# Swapping side chains in an antibody Fv against a transcriptional repressor

The target, a transcriptional repressor or possibly one domain of it: MQGTGQKNTPYNCKKVIILEVFVIGEQIKALRESRNMKQEDVANAINIAKSTYIKYEKGTQSPQLETVEKIAKLYGVSICELIGEQKPSLDEQLTSRMELISKLDEDEKRSIMLIIDGLIYRRQNIELSKTL

The starting Fv, with VH and VL each numbered sequentially: VH: EVQLVESGGGLVKPGGSLKLSCTASGFTFSNYSMSWVRQTPEKRLEWVAFIRYNDGNKYYPDTVKGRFTISRDNAENTLYLQMSSLKSEDTAIYYCARFYRGALAYWGLGTTLTVSS VL: DIQMTQSPSSLSASLGGRVTITCKASQDINGVQAWYQHKPGKGPRLLIHYDSELYPGIPSRFSGSGSGRDYSFSISNLEPEDVATYYCLQSQYSISFGAGTKLELK

Folding the sequences together gives this model.
Amino acid sequence: MQGTGQKNTPYNCKKVIILEVFVIGEQIKALRESRNMKQEDVANAINIAKSTYIKYEKGTQSPQLETVEKIAKLYGVSICELIGEQKPSLDEQLTSRMELISKLDEDEKRSIMLIIDGLIYRRQNIELSKTL
Amino acid sequence: EVQLVESGGGLVKPGGSLKLSCTASGFTFSNYSMSWVRQTPEKRLEWVAFIRYNDGNKYYPDTVKGRFTISRDNAENTLYLQMSSLKSEDTAIYYCARFYRGALAYWGLGTTLTVSS
Amino acid sequence: DIQMTQSPSSLSASLGGRVTITCKASQDINGVQAWYQHKPGKGPRLLIHYDSELYPGIPSRFSGSGSGRDYSFSISNLEPEDVATYYCLQSQYSISFGAGTKLELK
């Protein structure tokens, strides 16, 4: 019988930044536009000059990893979505959304909690039915 | 399991063009970035193109930039390399490769391009 | 471009022995480094990635280590199937390969 496989280290896309410098400008522009934000709004939110941010979008200057992390956090996406070479797992995507949930209003949070509770209850019911 | 099969290599004169294909199976093609890597007659490995999974961003070393174009068809699970303005130094075995956790983990058997007068 | 200086260019060793191959990057690559085995007529085979993580299914007699600019790869308990050319790769900044090390058995 073959032994059980060795466990893989969790994927850390920050350790693999193959082409981040020159390819993320279009991605961050698309994310900004989808949220109806101006370039100035993003620059202010991450505390850099507007002229520097414009260079990042154009690809004429490369942001450092710390700046990319701030941009990912601002948009509520996994940093792997910006710089990873494979699609983030659903678990990674869920984790990245959690910070944005804290910024929602009380009614929105309440709605999310109802959905979460309902899905967890449904899952628990499915698991209990297996013992019957 | 994961399989990558390259095709389209051949003999081409300098200045000519050729398009390589790589058919993928055994995984969800659209979830993974892909590369072309070539092995020269001197047995050196050289990266020649990269295409990202979700936005299709493409990247090339200076040696091929402007002459080679990587593309993908996710519906057909196929990766392409369009090569033009071919030179004798482009003679190589061309491999299709898939990333896994920061490394080029899955490779095909390669297809041979010879550029010769 | 990141240059990967791989040493030695060739090796000869006995069955059951141990060999070590090194790669030095021209700048810090933060452990984003891999080792490949290549045999004629086949595609390269990933052995080690993230400088020291064994790829699933690769025997534990293969090992890697390093940090910063300096990386090493070892094969212990050499077997006839280990006759191949070995390449290091970095993928922190673009993608670069070392020139390769040809391993032969005495």

All structures and binding effects here are model predictions, and experiments might show something different.

## Step 1: swaps at VH Arg101 and Gly102, VL Pro56 and Ser94

The starting Fv was the first template, meaning the best design so far. VH received glutamine in place of Arg101 and arginine in place of Gly102; VL received serine in place of Pro56 and aspartate in place of Ser94. VH Arg101 had hydrogen-bonded to the backbone of target Thr9 and rested against Tyr11. VH Gly102 and VL Ser94 had made backbone hydrogen bonds to target Glu85 and Ile18 respectively, while VL Pro56 grazed target Asn8.

The variant ranked far worse. It had no reliable bound position, and no single swap could be blamed.

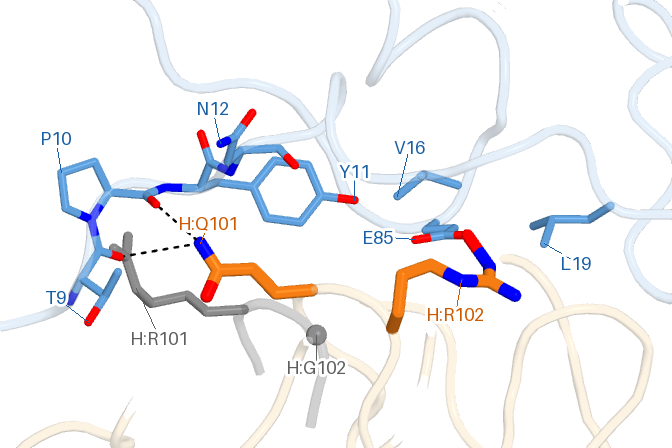
Glutamine at VH 101 and arginine at VH 102 near target Thr9, Tyr11 and Glu85, with old side chains gray, new ones orange and target residues blue. The close-ups each come from a single predicted structure, whose polar contacts are dashed; some don't hold up in repeat predictions, and the text doesn't count them.

## Step 2: swaps at VH Phe50, Tyr53 and Tyr100, VL Ser94

VH took tyrosine in place of Phe50, asparagine in place of Tyr53 and arginine in place of Tyr100, with arginine in place of VL Ser94. The three aromatics had, respectively, contacted target Leu19, lain along Glu85 to Lys87, and brushed Asn8, Glu85 and Gln86. The serine had bonded to target Ile18.

This design came out far behind in the prediction, and its placement was uncertain. Lost aromatic surface was one possible cause.

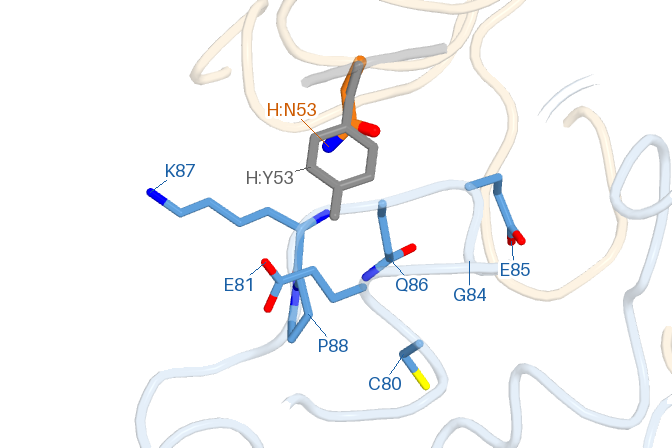
Asparagine at VH 53, overlaid on the earlier pose beside target Glu85 to Lys87.

## Step 3: phenylalanine in place of VL Leu54

This leucine, in CDR-L2, had no lasting contact with the target.

The swap was predicted to boost binding, and the variant became the template. Phenylalanine made no steady contact either, but VH Phe50 now reached target Ile18, VH Asn54 bonded to the backbone of target Glu81, and VL Asn30 met target Lys15. The effect was probably indirect, perhaps through the seating of the loop.

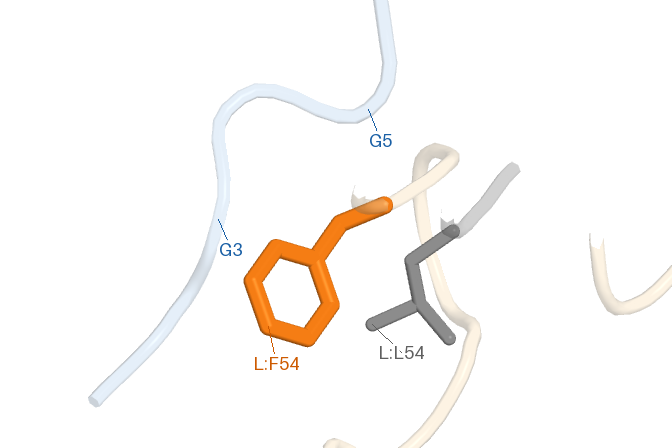
Phenylalanine at VL 54 near target Gly3 and Gly5, with the old binder overlaid on the new pose.

## Step 4: leucine in place of VH Gly102

The backbone of this CDR-H3 glycine had hydrogen-bonded to target Tyr11 and Glu85.

The design ranked worse. Leucine pressed against target Tyr11, Val16 and Glu85 and kept the Glu85 bond, but the Tyr11 bond vanished, as did the recently gained contacts of VH Asn54 and VL Asn30. Added bulk seemed to disturb more than it supplied.

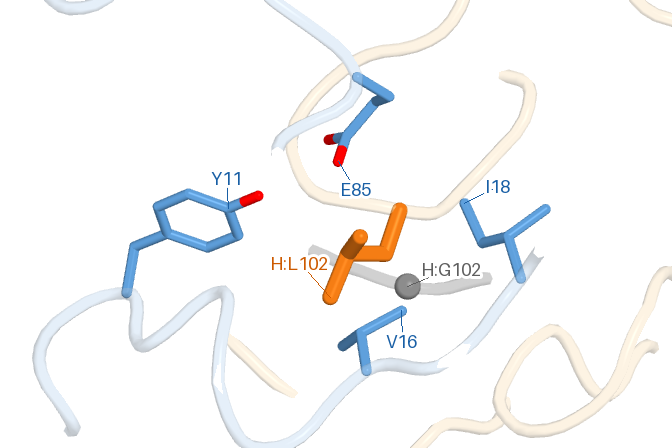
Leucine at VH 102 among target Tyr11, Val16 and Glu85.

## Step 5: swaps at VH Asn31, Arg52, Phe99 and Arg101

VH received leucine in place of Asn31, serine in place of Arg52, asparagine in place of Phe99 and serine in place of Arg101. In that order, the old residues had engaged target Lys87; Gln27 and Leu82 to Gly84; Ile18 and Glu85; and Thr9, Tyr11 and Gln86.

Predicted binding diminished sharply, with no dependable pose. Shortening three large side chains at once plausibly removed too much of the interface.

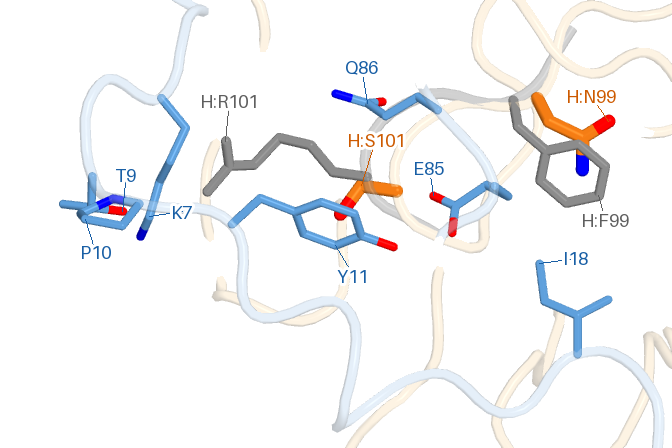
Serine at VH 101 and asparagine at VH 99, overlaid on the earlier pose near target Tyr11, Ile18 and Glu85.

## Step 6: swaps at VH Ser33, Arg101 and Gly102, VL Asp51

The swaps were threonine in place of VH Ser33, tryptophan in place of VH Arg101, glutamate in place of VH Gly102 and glutamate in place of VL Asp51. The serine and glycine had both bonded to target Glu85, the arginine had engaged Thr9, Tyr11 and Gln86, and the aspartate had skimmed Lys7 and Tyr11.

The variant fell far behind and could not be placed confidently. A new carboxylate near target Glu85 may have been repelled, though that swap was not isolated.

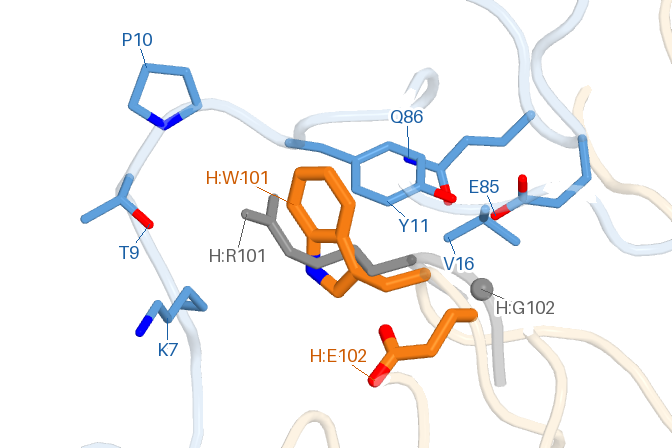
Tryptophan at VH 101 and glutamate at VH 102, overlaid on the earlier pose near target Tyr11 and Glu85.

## Step 7: swaps at VH Tyr53, VL Phe54, Gln92 and Ser94

Arginine in place of VH Tyr53 accompanied, in VL, leucine in place of Phe54, asparagine in place of Gln92 and threonine in place of Ser94. The tyrosine had covered target Glu85 to Lys87, and the phenylalanine had no steady partner. The glutamine had bonded to the target backbone at Lys15 and Ile17, the serine at Ile18.

The ranking dropped steeply, and no trustworthy complex emerged. The set undid step 3, but any of its swaps could have contributed.

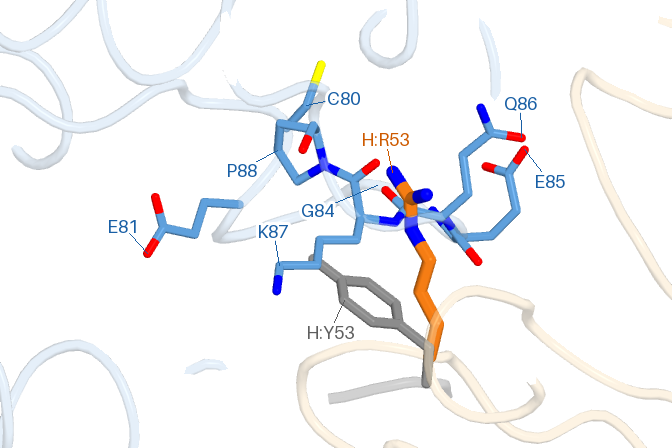
Arginine at VH 53, overlaid on the earlier pose beside target Glu85 to Lys87.

## Step 8: swaps at VH Asn31 and Asp55, VL Tyr55 and Ser91

VH took aspartate in place of Asn31 and leucine in place of Asp55; VL took leucine in place of Tyr55 and phenylalanine in place of Ser91. The old residues had respectively bonded to target Lys87, bonded to Gln27, contacted Gly5 and grazed Val16 to Ile18.

The prediction came out about level, so the template stayed. VH Asp31 preserved the backbone pairing with target Lys87. VH Leu55 traded a hydrogen bond for packing against target Glu26 and Gln27, VL Phe91 met target Val16, and VL Leu55 had no steady contact. VH Asn54, Tyr59 and Phe99 also lost contacts, so gains and losses may have cancelled.

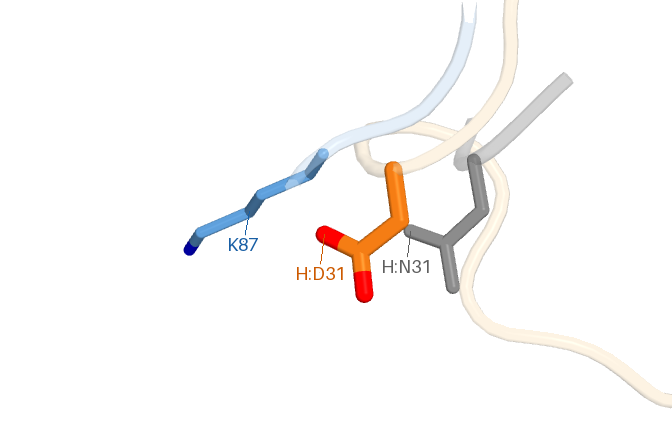
Aspartate at VH 31 beside target Lys87.

## Step 9: glutamate in place of VL Tyr93

This CDR-L3 tyrosine had only lightly touched target Ile17 and Ile18.

Glutamate ranked far worse and left the pose unresolved. Such faint contacts hardly explained the drop, although a negative charge might have suited neither the isoleucines nor nearby target Glu20.

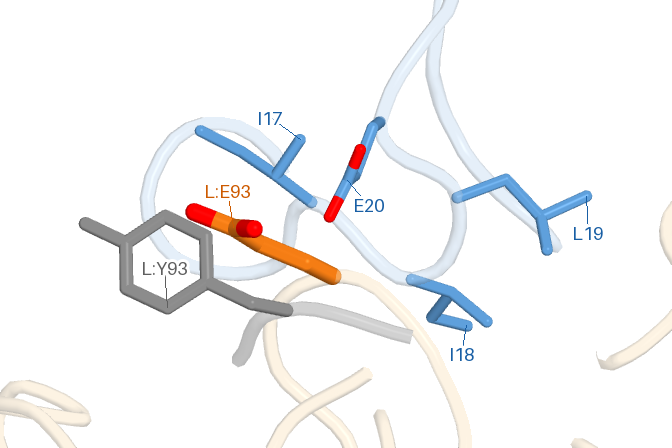
Glutamate at VL 93, overlaid on the earlier pose beside target Ile17 to Glu20.

## Step 10: arginine in place of VH Ser33

This CDR-H1 serine had nestled against target Glu85, hydrogen-bonding to its backbone through both main chain and side chain.

The swap was predicted to diminish binding greatly, and no credible pose remained. Although arginine complements glutamate in charge, it was probably too long for so close an approach.

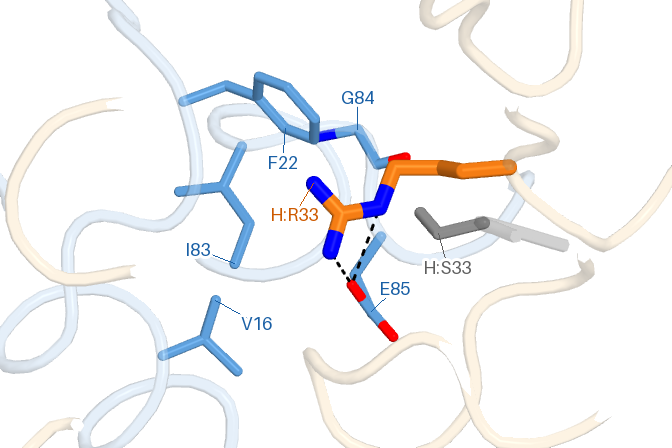
Arginine at VH 33 near target Ile83, Gly84 and Glu85.

## Step 11: leucine in place of VL Ser94

The serine had paired backbone to backbone with target Ile18.

Leucine came out far behind in the prediction, without a settled position on the target. It has the same backbone groups, so its larger, nonpolar side chain was the likely difficulty.

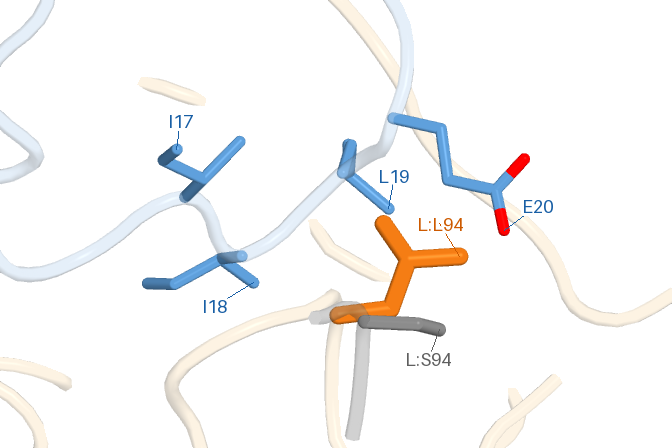
Leucine at VL 94, overlaid on the earlier pose beside target Ile18 and Glu20.

## Step 12: methionine in place of VH Arg52

This CDR-H2 arginine had contacted target Ile83 and hydrogen-bonded to Gln27 and the backbones of Leu82 and Gly84.

The design ranked far worse, its binding mode unclear. Methionine is long and flexible but lacks arginine's charge and hydrogen-bond donors, suggesting that reach alone was insufficient.

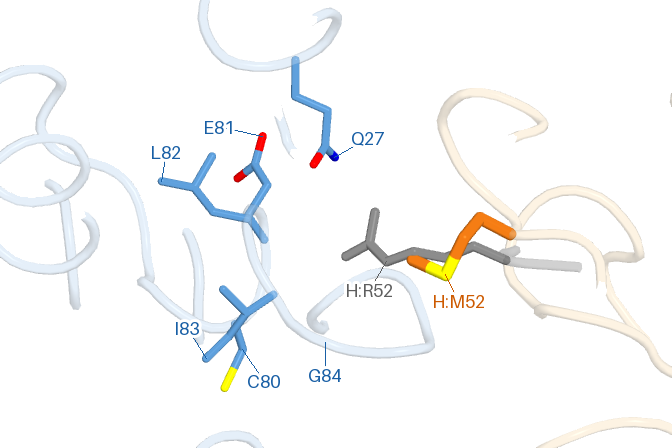
Methionine at VH 52 near target Gln27 and Leu82 to Gly84.

## Step 13: proline in place of VH Gly102

In the template, this glycine still made backbone bonds to target Tyr11 and Glu85.

Predicted binding fell heavily, and the complex was poorly defined. Proline has no backbone NH and restricts loop shape. Together with step 4, this suggested a need for glycine's smallness and flexibility.

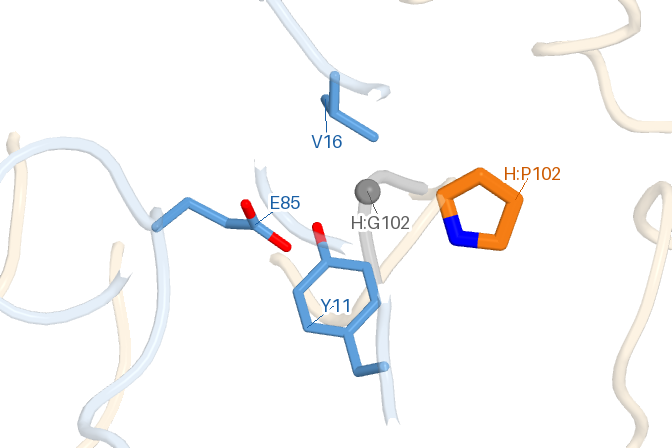
Proline at VH 102, overlaid on the earlier pose near target Tyr11, Val16 and Glu85.

## Step 14: arginine in place of VH Tyr53

This swap from step 7 now appeared alone, replacing the ring that lay along target Glu85, Gln86 and Lys87.

It ranked far worse, again without a reliable pose, and so could have accounted for step 7 by itself. That stretch of the target apparently preferred a broad, uncharged ring.

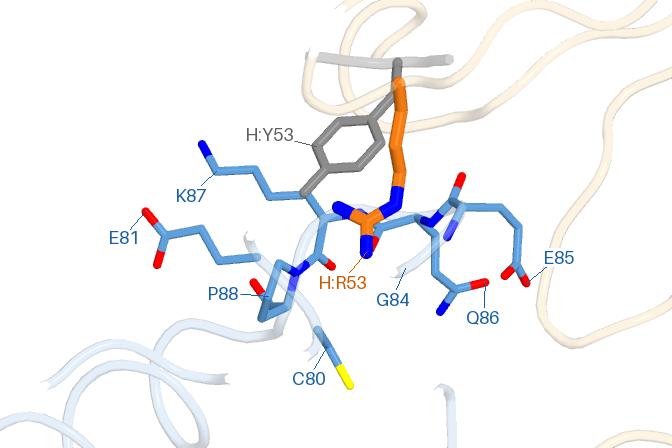
Arginine at VH 53, overlaid on the earlier pose near target Glu85, Gln86 and Lys87.

## Step 15: swaps at VH Asn57, VL Gly31, Ser52 and Ser94

Isoleucine in place of VH Asn57 joined, in VL, alanine in place of Gly31, glycine in place of Ser52 and threonine in place of Ser94. The asparagine had bonded to the backbone of target Val23. VL Gly31 had no steady contact, VL Ser52 had rested on target Lys7, and VL Ser94 had paired with target Ile18.

This variant came out far ahead in the prediction and became the template. The pose shifted: VH Ile57 lay against target Leu19 and Val23, VL Ala31 met target Thr9, and VL Gly52 just brushed target Gln2 and Asn8. VL Thr94 contacted target Glu20, giving up the Ile18 pairing.

Elsewhere, VH Arg52 exchanged its backbone partner, target Leu82, for Val23. VH Tyr53 gained a bond to the backbone of target Gln86, VH Tyr59 reached target Ile18, and VL Asn30 lost a bond to target Lys15. Better hydrophobic packing may have helped, but no swap could be credited alone.

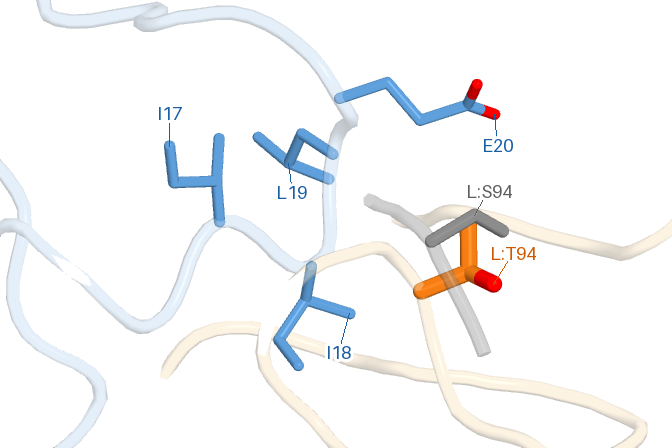
Threonine at VL 94 beside target Ile17 to Glu20.

## Step 16: swaps at VH Arg52, Tyr53 and Arg101, VL Ser91

VH received lysine in place of Arg52, glutamate in place of Tyr53 and lysine in place of Arg101, with alanine in place of VL Ser91. The old residues had respectively bonded to target Val23, covered Glu85 to Lys87, engaged Tyr11 and Gln86, and grazed Lys15 to Ile18.

The design ranked far worse and had no convincing placement. Losing the ring at VH 53 was a plausible cause, given step 14, though the other swaps may also have mattered.

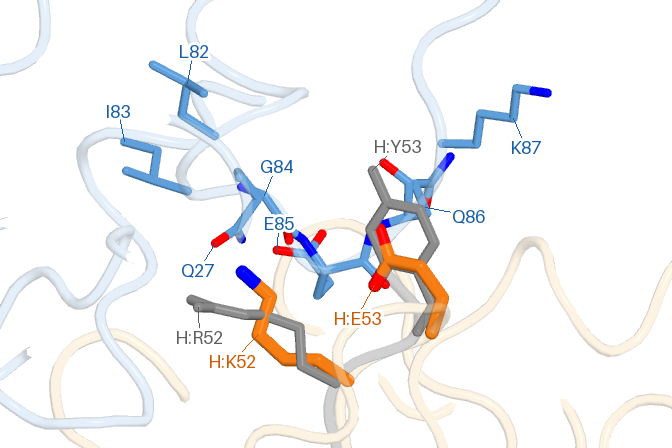
Lysine at VH 52 and glutamate at VH 53, overlaid on the earlier pose near target Gln27 and Glu85 to Lys87.

## The resulting design and the target's preferences

The best design came from step 15 and ranked far better than the start, with a confidently modelled interface. It carried VH Ile57 and VL Ala31, Gly52, Phe54 and Thr94.

Its sequence: VH: EVQLVESGGGLVKPGGSLKLSCTASGFTFSNYSMSWVRQTPEKRLEWVAFIRYNDGIKYYPDTVKGRFTISRDNAENTLYLQMSSLKSEDTAIYYCARFYRGALAYWGLGTTLTVSS VL: DIQMTQSPSSLSASLGGRVTITCKASQDINAVQAWYQHKPGKGPRLLIHYDGEFYPGIPSRFSGSGSGRDYSFSISNLEPEDVATYYCLQSQYTISFGAGTKLELK

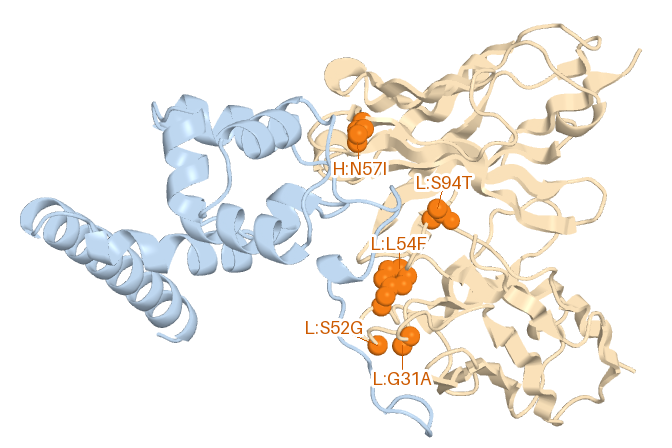
The final complex, with the target pale blue, the binder pale orange and side chains differing from the start as orange spheres.

Along target Glu85 to Lys87, the predictions favored a small serine at VH 33, glycine at VH 102 and tyrosine at VH 53, with VH 31 supplying a backbone pairing. They also favored arginine at VH 52, which ended up bonded to the backbone of target Val23. VH Arg101 lay against target Tyr11, and every design replacing it fell behind, though it was never changed alone.

Over target Ile17 to Val23, the preferred design placed hydrophobic and aromatic side chains: VH Phe50, Ile57, Tyr59 and Phe99, and VL Tyr93 and Ile95. Serine or threonine suited VL 94, and phenylalanine at VL 54 seemed to help indirectly.

The predictions argued against bulk at VH 33, VH 102 or VL 94, proline at VH 102, charged replacements for VH Tyr53 or VL Tyr93, and removing the hydrogen-bond donors at VH 52.